A helical minibinder against a Massilia head-tail adaptor protein

The starting design is an 86-residue minibinder that lays two helices against a head-tail adaptor protein from Massilia, mostly over the target's loops.

Target sequence: MMNDRITLQRREAGEDRIGQPTQTWVDLAAVWAHVKFQTGAEAIRANAETSVVKASIRIRARQDVDAGMRAKFKTWLFEIKAPPLPDDRDPRFMFLVCEAVK

Starting binder sequence: GLSPEEKAEAIEVLTFWMKNLANRYEAVIRKSRDPKSTKSPAELREEAALIERAIEYVKRVMGKLPPNPEFDRALRRAERLVAEYQ

The two are predicted to dock like this:
């Protein structure tokens, strides 16, 4: 069930007025998603630190999303940590593995 | 289950995915041969290993669907590139 709205962002390289390299974040697309936050129980079973907010975000499959991009959801800003994976039950969808940046 | 139309869409998505994985693997090979590359051989091998795992995953997912000649061609290209970098 995709009832969450997220905005995908990518970096865009540029230069300031004196020619020094810059990087800015630009919106790529706003898409419907299912955002699932990792529970404390899941973090303990994975032997992960519970201070880091993690989420799995399911969206319709697209090829212009990769690790290092961001997803904005409500007050959260997530970094996409790995190349997306197709949903093996329905490969028309894919999962984004995310950690909150803040 | 997926309907026949949904399966056709899934196959098309997976085919594009395999083509993109092959393209990314080819880029790793190109970087490994580029004297201007800033990536170490270990970093490139690690990137290649991640792509290899993704290729195997997509192949497994596609195995649940009817065979498709376009996917098979993309897979053969990906496998040839992996063999080239060995």
């Amino acid at each position: 069930m995709m009832n969450d709205r997220i905005t995908l962002q990518r970096r865009e390289a540029g230069e300031d007025r004196i020619g020094q390299p810059t990087q800015t974040w630009v919106d790529l697309a706003a898409v419907w998603a299912h955002v699932k936050f990792q529970t404390g129980a899941e973090a303990i079973r994975a032997n992960a630190e519970t201070s880091v907010v993690k989420a799995s975000i399911r969206i319709r499959a697209r090829q212009d999303v990769d690790a290092g991009m961001r997803a904005k959801f409500k007050t959260w800003l997530f970094e996409i940590k790995a190349p997306p994976l197709p949903d093996d039950r329905d490969p028309r969808f894919m999962f984004l593995v995310c950690e909150a940046v803040k | 289950g997926l309907s026949p139309e949904e399966k056709a869409e899934a196959i098309e998505v997976l085919t594009f995915w395999m083509k993109n994985l092959a393209n990314r693997y080819e880029a790793v090979i190109r970087k490994s041969r580029d004297p201007k590359s800033t990536k170490s051989p270990a970093e490139l091998r690690e990137e290649a290993a991640l792509i290899e795992r993704a290729i195997e995953y997509v192949k497994r997912v596609m195995g649940k669907l009817p065979p498709n000649p376009e996917f098979d061609r993309a897979l053969r290209r990906a496998e040839r590139l992996v063999a080239e970098y060995q």

On the binder's first helix, W17 lies against the target's P84, L85, P86 and M94, with A10 and L14 covering P91 nearby. Binder E6 and E9 form salt bridges with target R92 and R60, respectively. Farther along, binder F16 and N20 meet target Q63, and binder R24 pairs with target D66. The second helix brings Y57, V58, V61 and K64 to the target loop running from L85 to P91, while binder L2 rests on target D90.

All structures here are predicted, and every binding outcome is calculated from them rather than measured. Each variant is built on the baseline, the best design so far, and compared with it.

The first variant combines E9A and Y57R, and computed binding drops sharply. Alanine gives up the salt bridge to target R60 and only grazes R92. Binder R57 keeps the tyrosine's contacts and pairs with target D88, but binder K64 loses its own bridge to D88. The lost charge pairs may contribute, though the two edits cannot be separated.

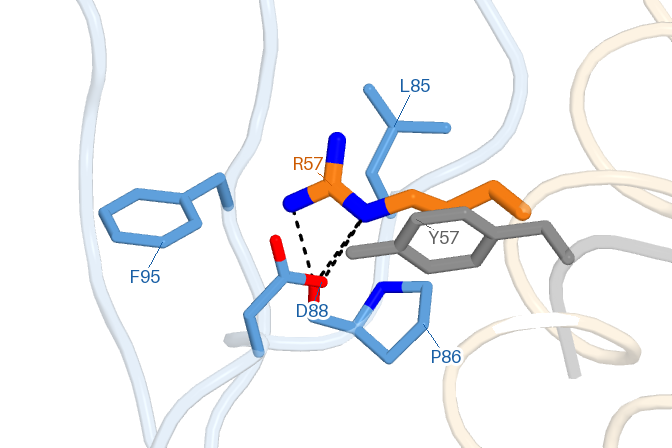
Y57R beside target L85, P86, D88 and F95, with the old side chain gray, the new one orange and target residues blue. In every panel, a dashed line is a polar contact in that particular model; the discussion ignores those that don't recur across predictions.

N20Q is strongly disfavored by the calculation. The asparagine lies against target Q63 and hydrogen bonds to it, whereas glutamine finds no lasting partner. The amide is the same, so the extra methylene probably puts it out of register.

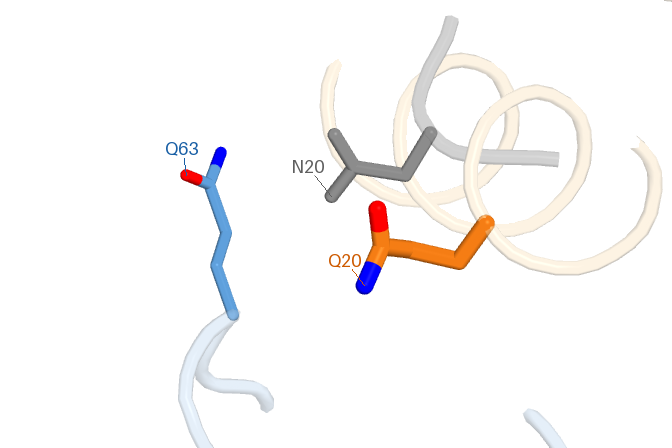
N20Q with target Q63.

With Y57F, computed binding goes down. Phenylalanine still touches target P86 but loses the L85 contact and the hydrogen bond to the P86 backbone. Perhaps a bulky ring is less well accommodated here without a hydroxyl to anchor it.

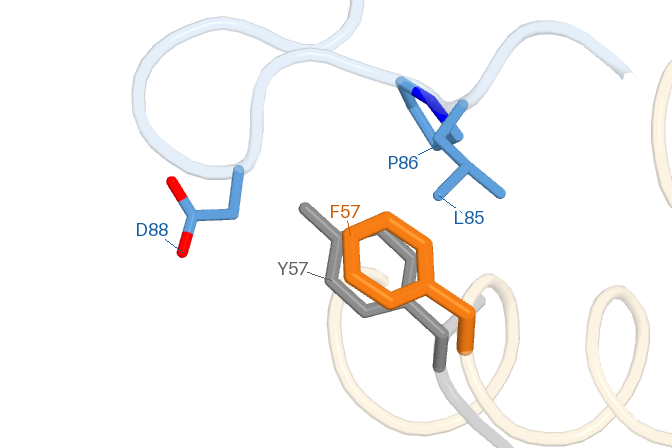
Y57F near target L85, P86 and D88.

The calculation strongly disfavors E9Y. The edit replaces a carboxylate lying between target R60 and R92 with a large neutral ring, which seems a poor match for those arginines. The complex is too uncertain to assign new contacts.

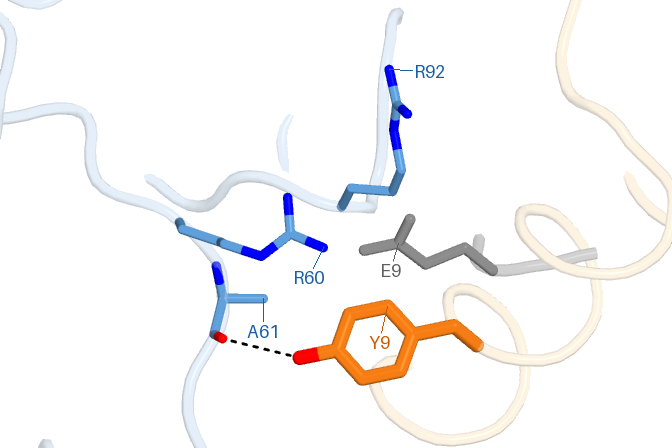
E9Y with target R60, A61 and R92.

E9D together with V61T lowers computed binding. Binder D9 still touches target R92 but no longer bridges to R60, while T61 keeps the valine's contacts with target D88 and P91. The shorter reach of aspartate is a plausible cause, although the more polar threonine could also contribute.

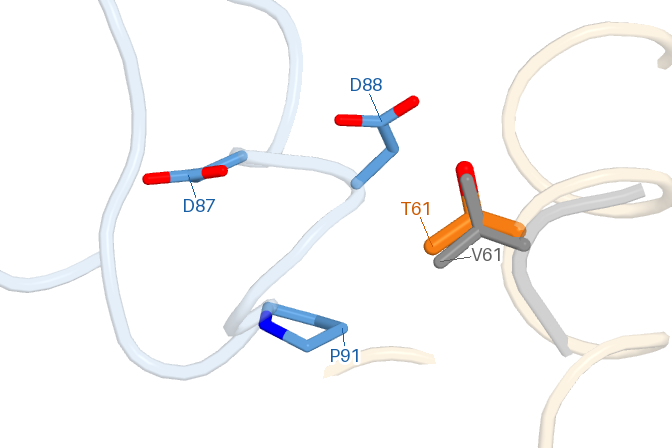
V61T beside target D87, D88 and P91.

Pairing A10S with V61E leaves computed binding about level. Both positions leave target P91: the serine only brushes R92, and the glutamate has no consistent contact. Binder E6 also lets go of target R92, but binder W17 gains a hydrogen bond to the P91 backbone and a contact with A61, and binder R24 reaches target P83. Gains and losses may cancel, and the starting design remains the baseline.

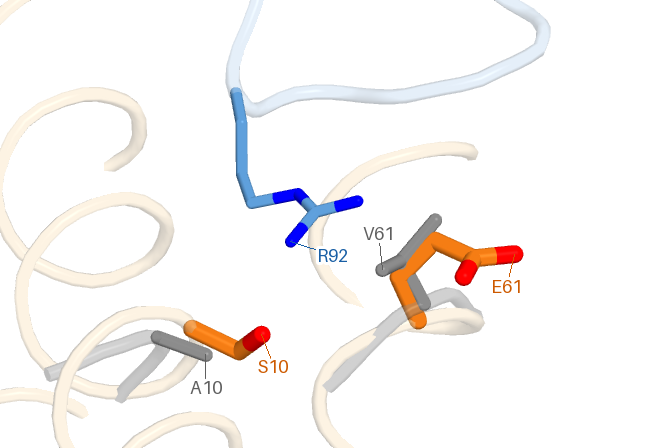
V61E and A10S with target R92, the old binder laid onto the new pose.

For N20Q combined with K64Y, computed binding falls steeply. The edits remove the side chains that held target Q63 and D88, and no reliable arrangement emerges. Since N20Q alone causes a large drop, this says little about tyrosine at 64.

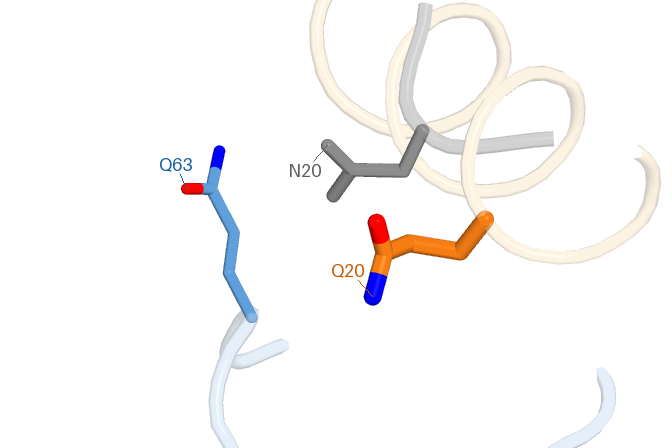
The N20Q edit of this pair, with target Q63.

R24W with Y57L is heavily disfavored by the calculation. Tryptophan cannot reproduce the salt bridge to target D66, nor can a leucine side chain hydrogen bond to the target's P86 backbone. The binder's placement is uncertain, however, and either edit could be responsible.

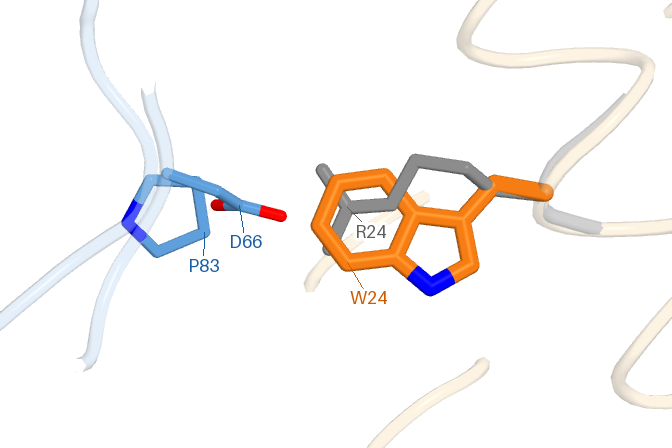
R24W near target D66 and P83, the variant laid onto the earlier design's pose.

E9K sends computed binding down. Lysine still lies along target R92, but the salt bridge to R60 is gone. A positive charge should suit this basic patch poorly, though the contacts do not explain why it costs less than tyrosine does.

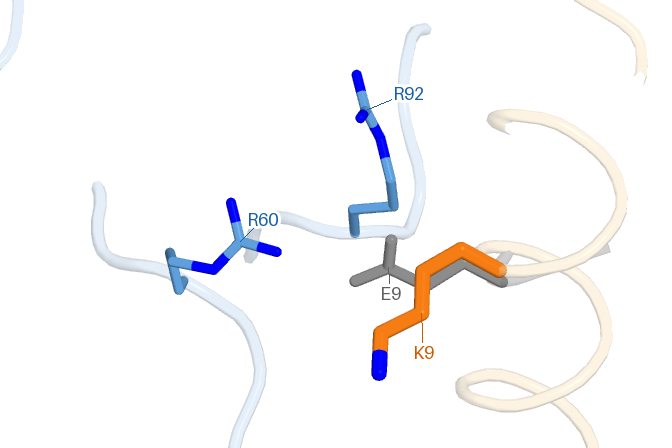
E9K with target R60 and R92.

Under W17L and Y57Q, computed binding goes far down. Both original rings lie against target L85 and P86, with the tryptophan also covering P84 and M94. Shrinking both probably leaves much of this nonpolar surface uncovered, but the model gives no dependable placement, and the effect belongs to the pair.

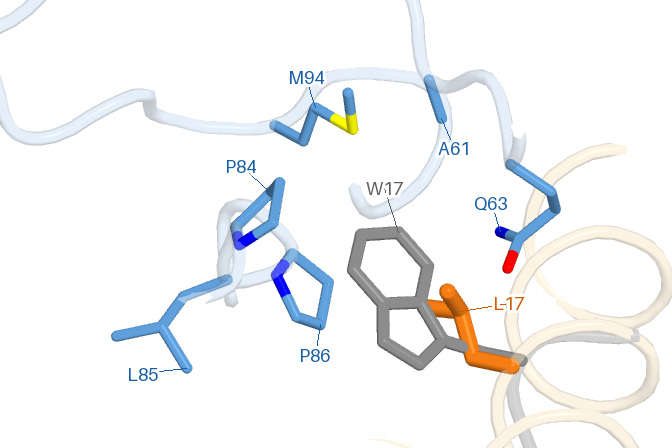
W17L with target A61, Q63, P84, L85, P86 and M94, the variant laid onto the earlier design's pose.

The combination of F16W and N20R is favored by the calculation. Where phenylalanine touches only target Q63, the larger indole spreads across A61, R62 and Q63. Arginine trades the asparagine's contacts for hydrogen bonds to the backbone of target Q63 and V65 and a salt bridge with D66. Its long reach and several donors seem well matched to a loop offering carbonyls and an acid. Neither edit is isolated, and both go into the new baseline.

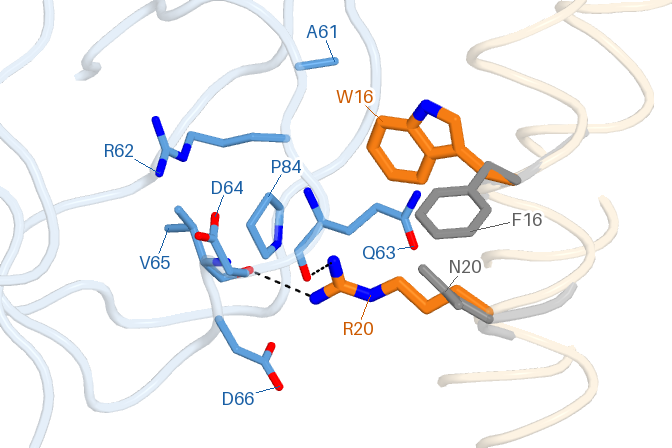
N20R and F16W along target A61 through D66, with P84 also drawn.

On that baseline, V13M brings a large fall in computed binding. The valine only skims target A61, P91 and R92. Methionine makes fuller contact with A61, but binder L2 comes away from target D90. A longer side chain may disturb how the helix sits, so added contact need not help.

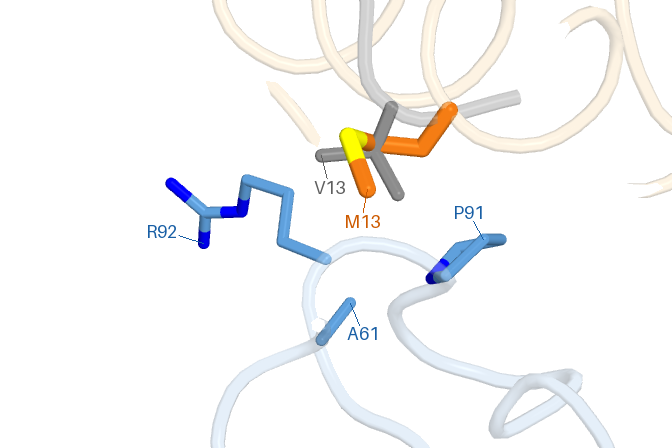
V13M among target A61, P91 and R92.

W17F is strongly disfavored by the calculation. The binder shifts, and the phenylalanine ends up against target V97, having left P84, L85, P86 and M94. Binder L2 again loses target D90. Aromatic character alone appears insufficient, and the breadth of the indole probably helps seat the helix.

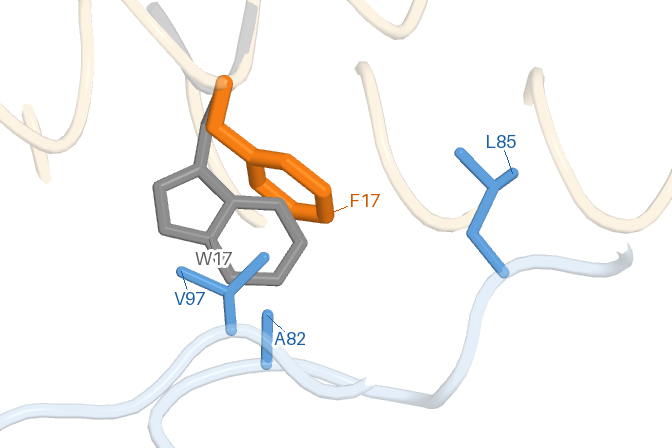
W17F with target A82, L85 and V97, the old binder laid onto the new pose.

Computed binding hardly moves with L14F. The binder repositions, and the ring keeps target P86 while exchanging P91 for A61. Binder E9 loses target R60 and R92, but binder W17 gains a hydrogen bond to the target's R62 backbone, and binder L2 moves from target D90 to P91 and R92. This looks like an even trade, and the baseline keeps its leucine.

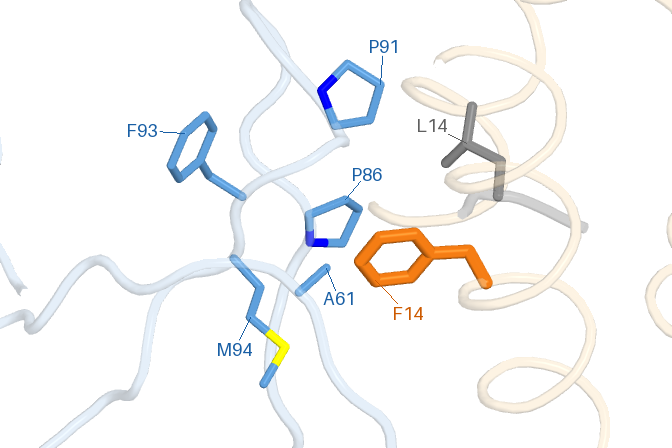
L14F with target A61, P86, P91, F93 and M94.

R20Y takes computed binding sharply down. Tyrosine can hydrogen bond to target D66, but the salt bridge and the bonds to the Q63 and V65 backbone disappear, and binder Y57 loses target L85. One hydroxyl is apparently a poor substitute for a guanidinium here. Arginine thus matters in this baseline, although the contribution of binder W16 remains unresolved.

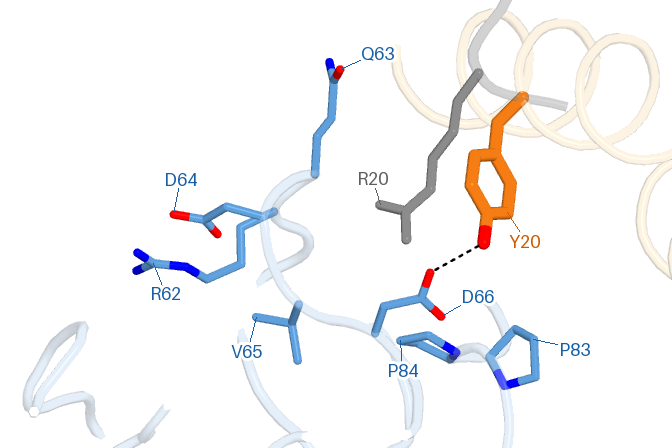
R20Y beside target R62 through D66, P83 and P84.

The calculation weighs heavily against E9D with V13L. Aspartate now holds neither target R60 nor R92, while leucine settles against R92. Binder L2 loses target D90, and binder V61 loses target P91. A shorter acid at 9 and extra bulk at 13 both echo earlier losses, so either or both may be at work.

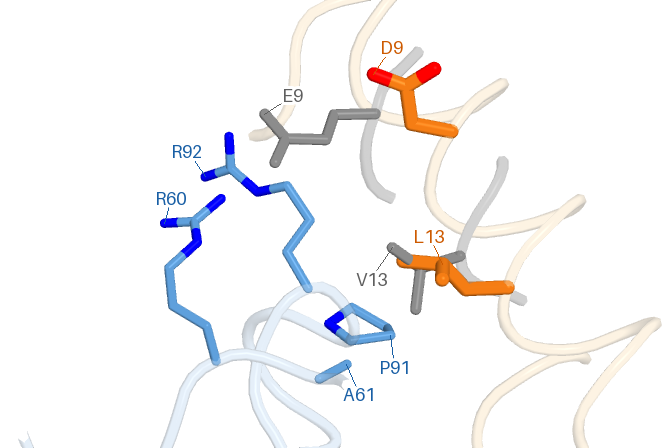
V13L and E9D with target R60, A61, P91 and R92.

With Y57S, computed binding goes up. Serine touches target P86 but gives up L85 and the backbone hydrogen bond, and binder L14 loses P86. Elsewhere, binder E9 adds a salt bridge to target R92, binder R20 lies against target Q63, and binder L50 reaches target A82. Removing the ring may let the helices settle more favorably. Phenylalanine, tested on the earlier baseline, loses the same tyrosine contacts but keeps the bulk, so that hydrogen bond appears dispensable when the ring goes too. Y57S joins the baseline.

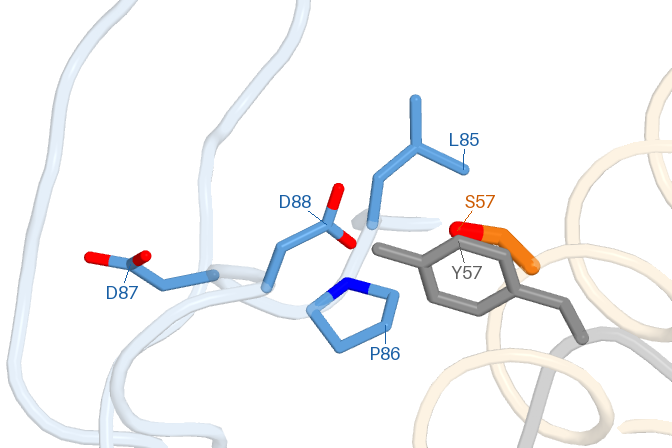
Y57S beside target L85, P86, D87 and D88.

E9A paired with W16I is strongly disfavored by the calculation. Alanine loses the bridges to both target R60 and R92, and isoleucine keeps Q63 but not A61 or R62. Binder L14 regains target P86, while binder L2 leaves target D90. Lost charge pairing and reduced coverage are both plausible causes, and the baseline stands.

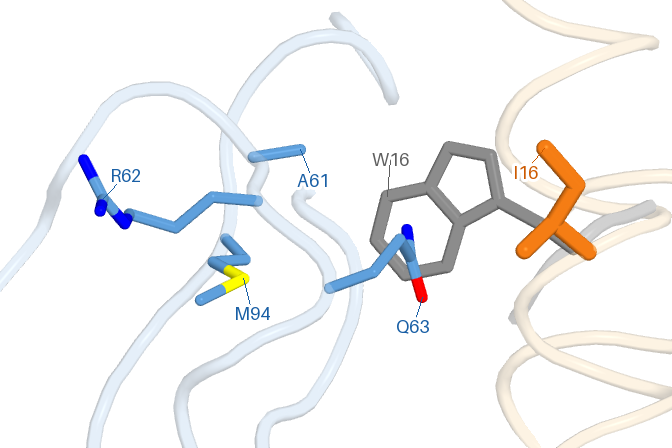
W16I with target A61, R62, Q63 and M94.

The best design overall carries F16W, N20R and Y57S. Its computed binding is far above that of the starting design, and its interface is predicted with confidence.

Final binder sequence: GLSPEEKAEAIEVLTWWMKRLANRYEAVIRKSRDPKSTKSPAELREEAALIERAIESVKRVMGKLPPNPEFDRALRRAERLVAEYQ

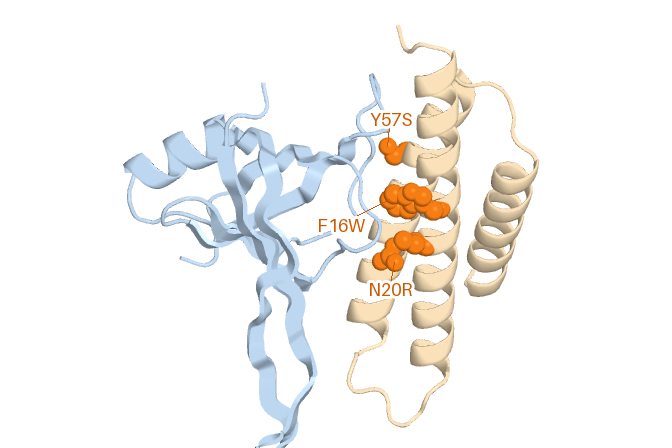
The whole final complex, with the target pale blue, the binder pale orange and the side chains that differ from the start as orange spheres.

For this target, the predictions favor a broad nonpolar anchor with complementary charges on either side. The anchor is tryptophan at binder position 17, covering target P84, L85, P86 and M94. On one side, glutamate at 9 reaches target R60 and R92, supported by binder E6. On the other, arginine at 20 engages the target's Q63 backbone and D66, which binder R24 also bridges. Tryptophan at 16 covers target A61 through Q63, though its benefit is seen only together with R20.

Around that core, the predictions favor a compact valine at binder position 13 and a small serine at 57, facing target P86. Positions 10, 14 and 61, near target P91, look more tolerant, since changes there can leave computed binding level as the contacts rearrange. The edits to avoid, on these calculations, are a smaller ring at 17, glutamine or tyrosine at 20, longer side chains at 13, phenylalanine at 57, and replacing the glutamate at 9, where every variant tried, alone or paired, lowers computed binding.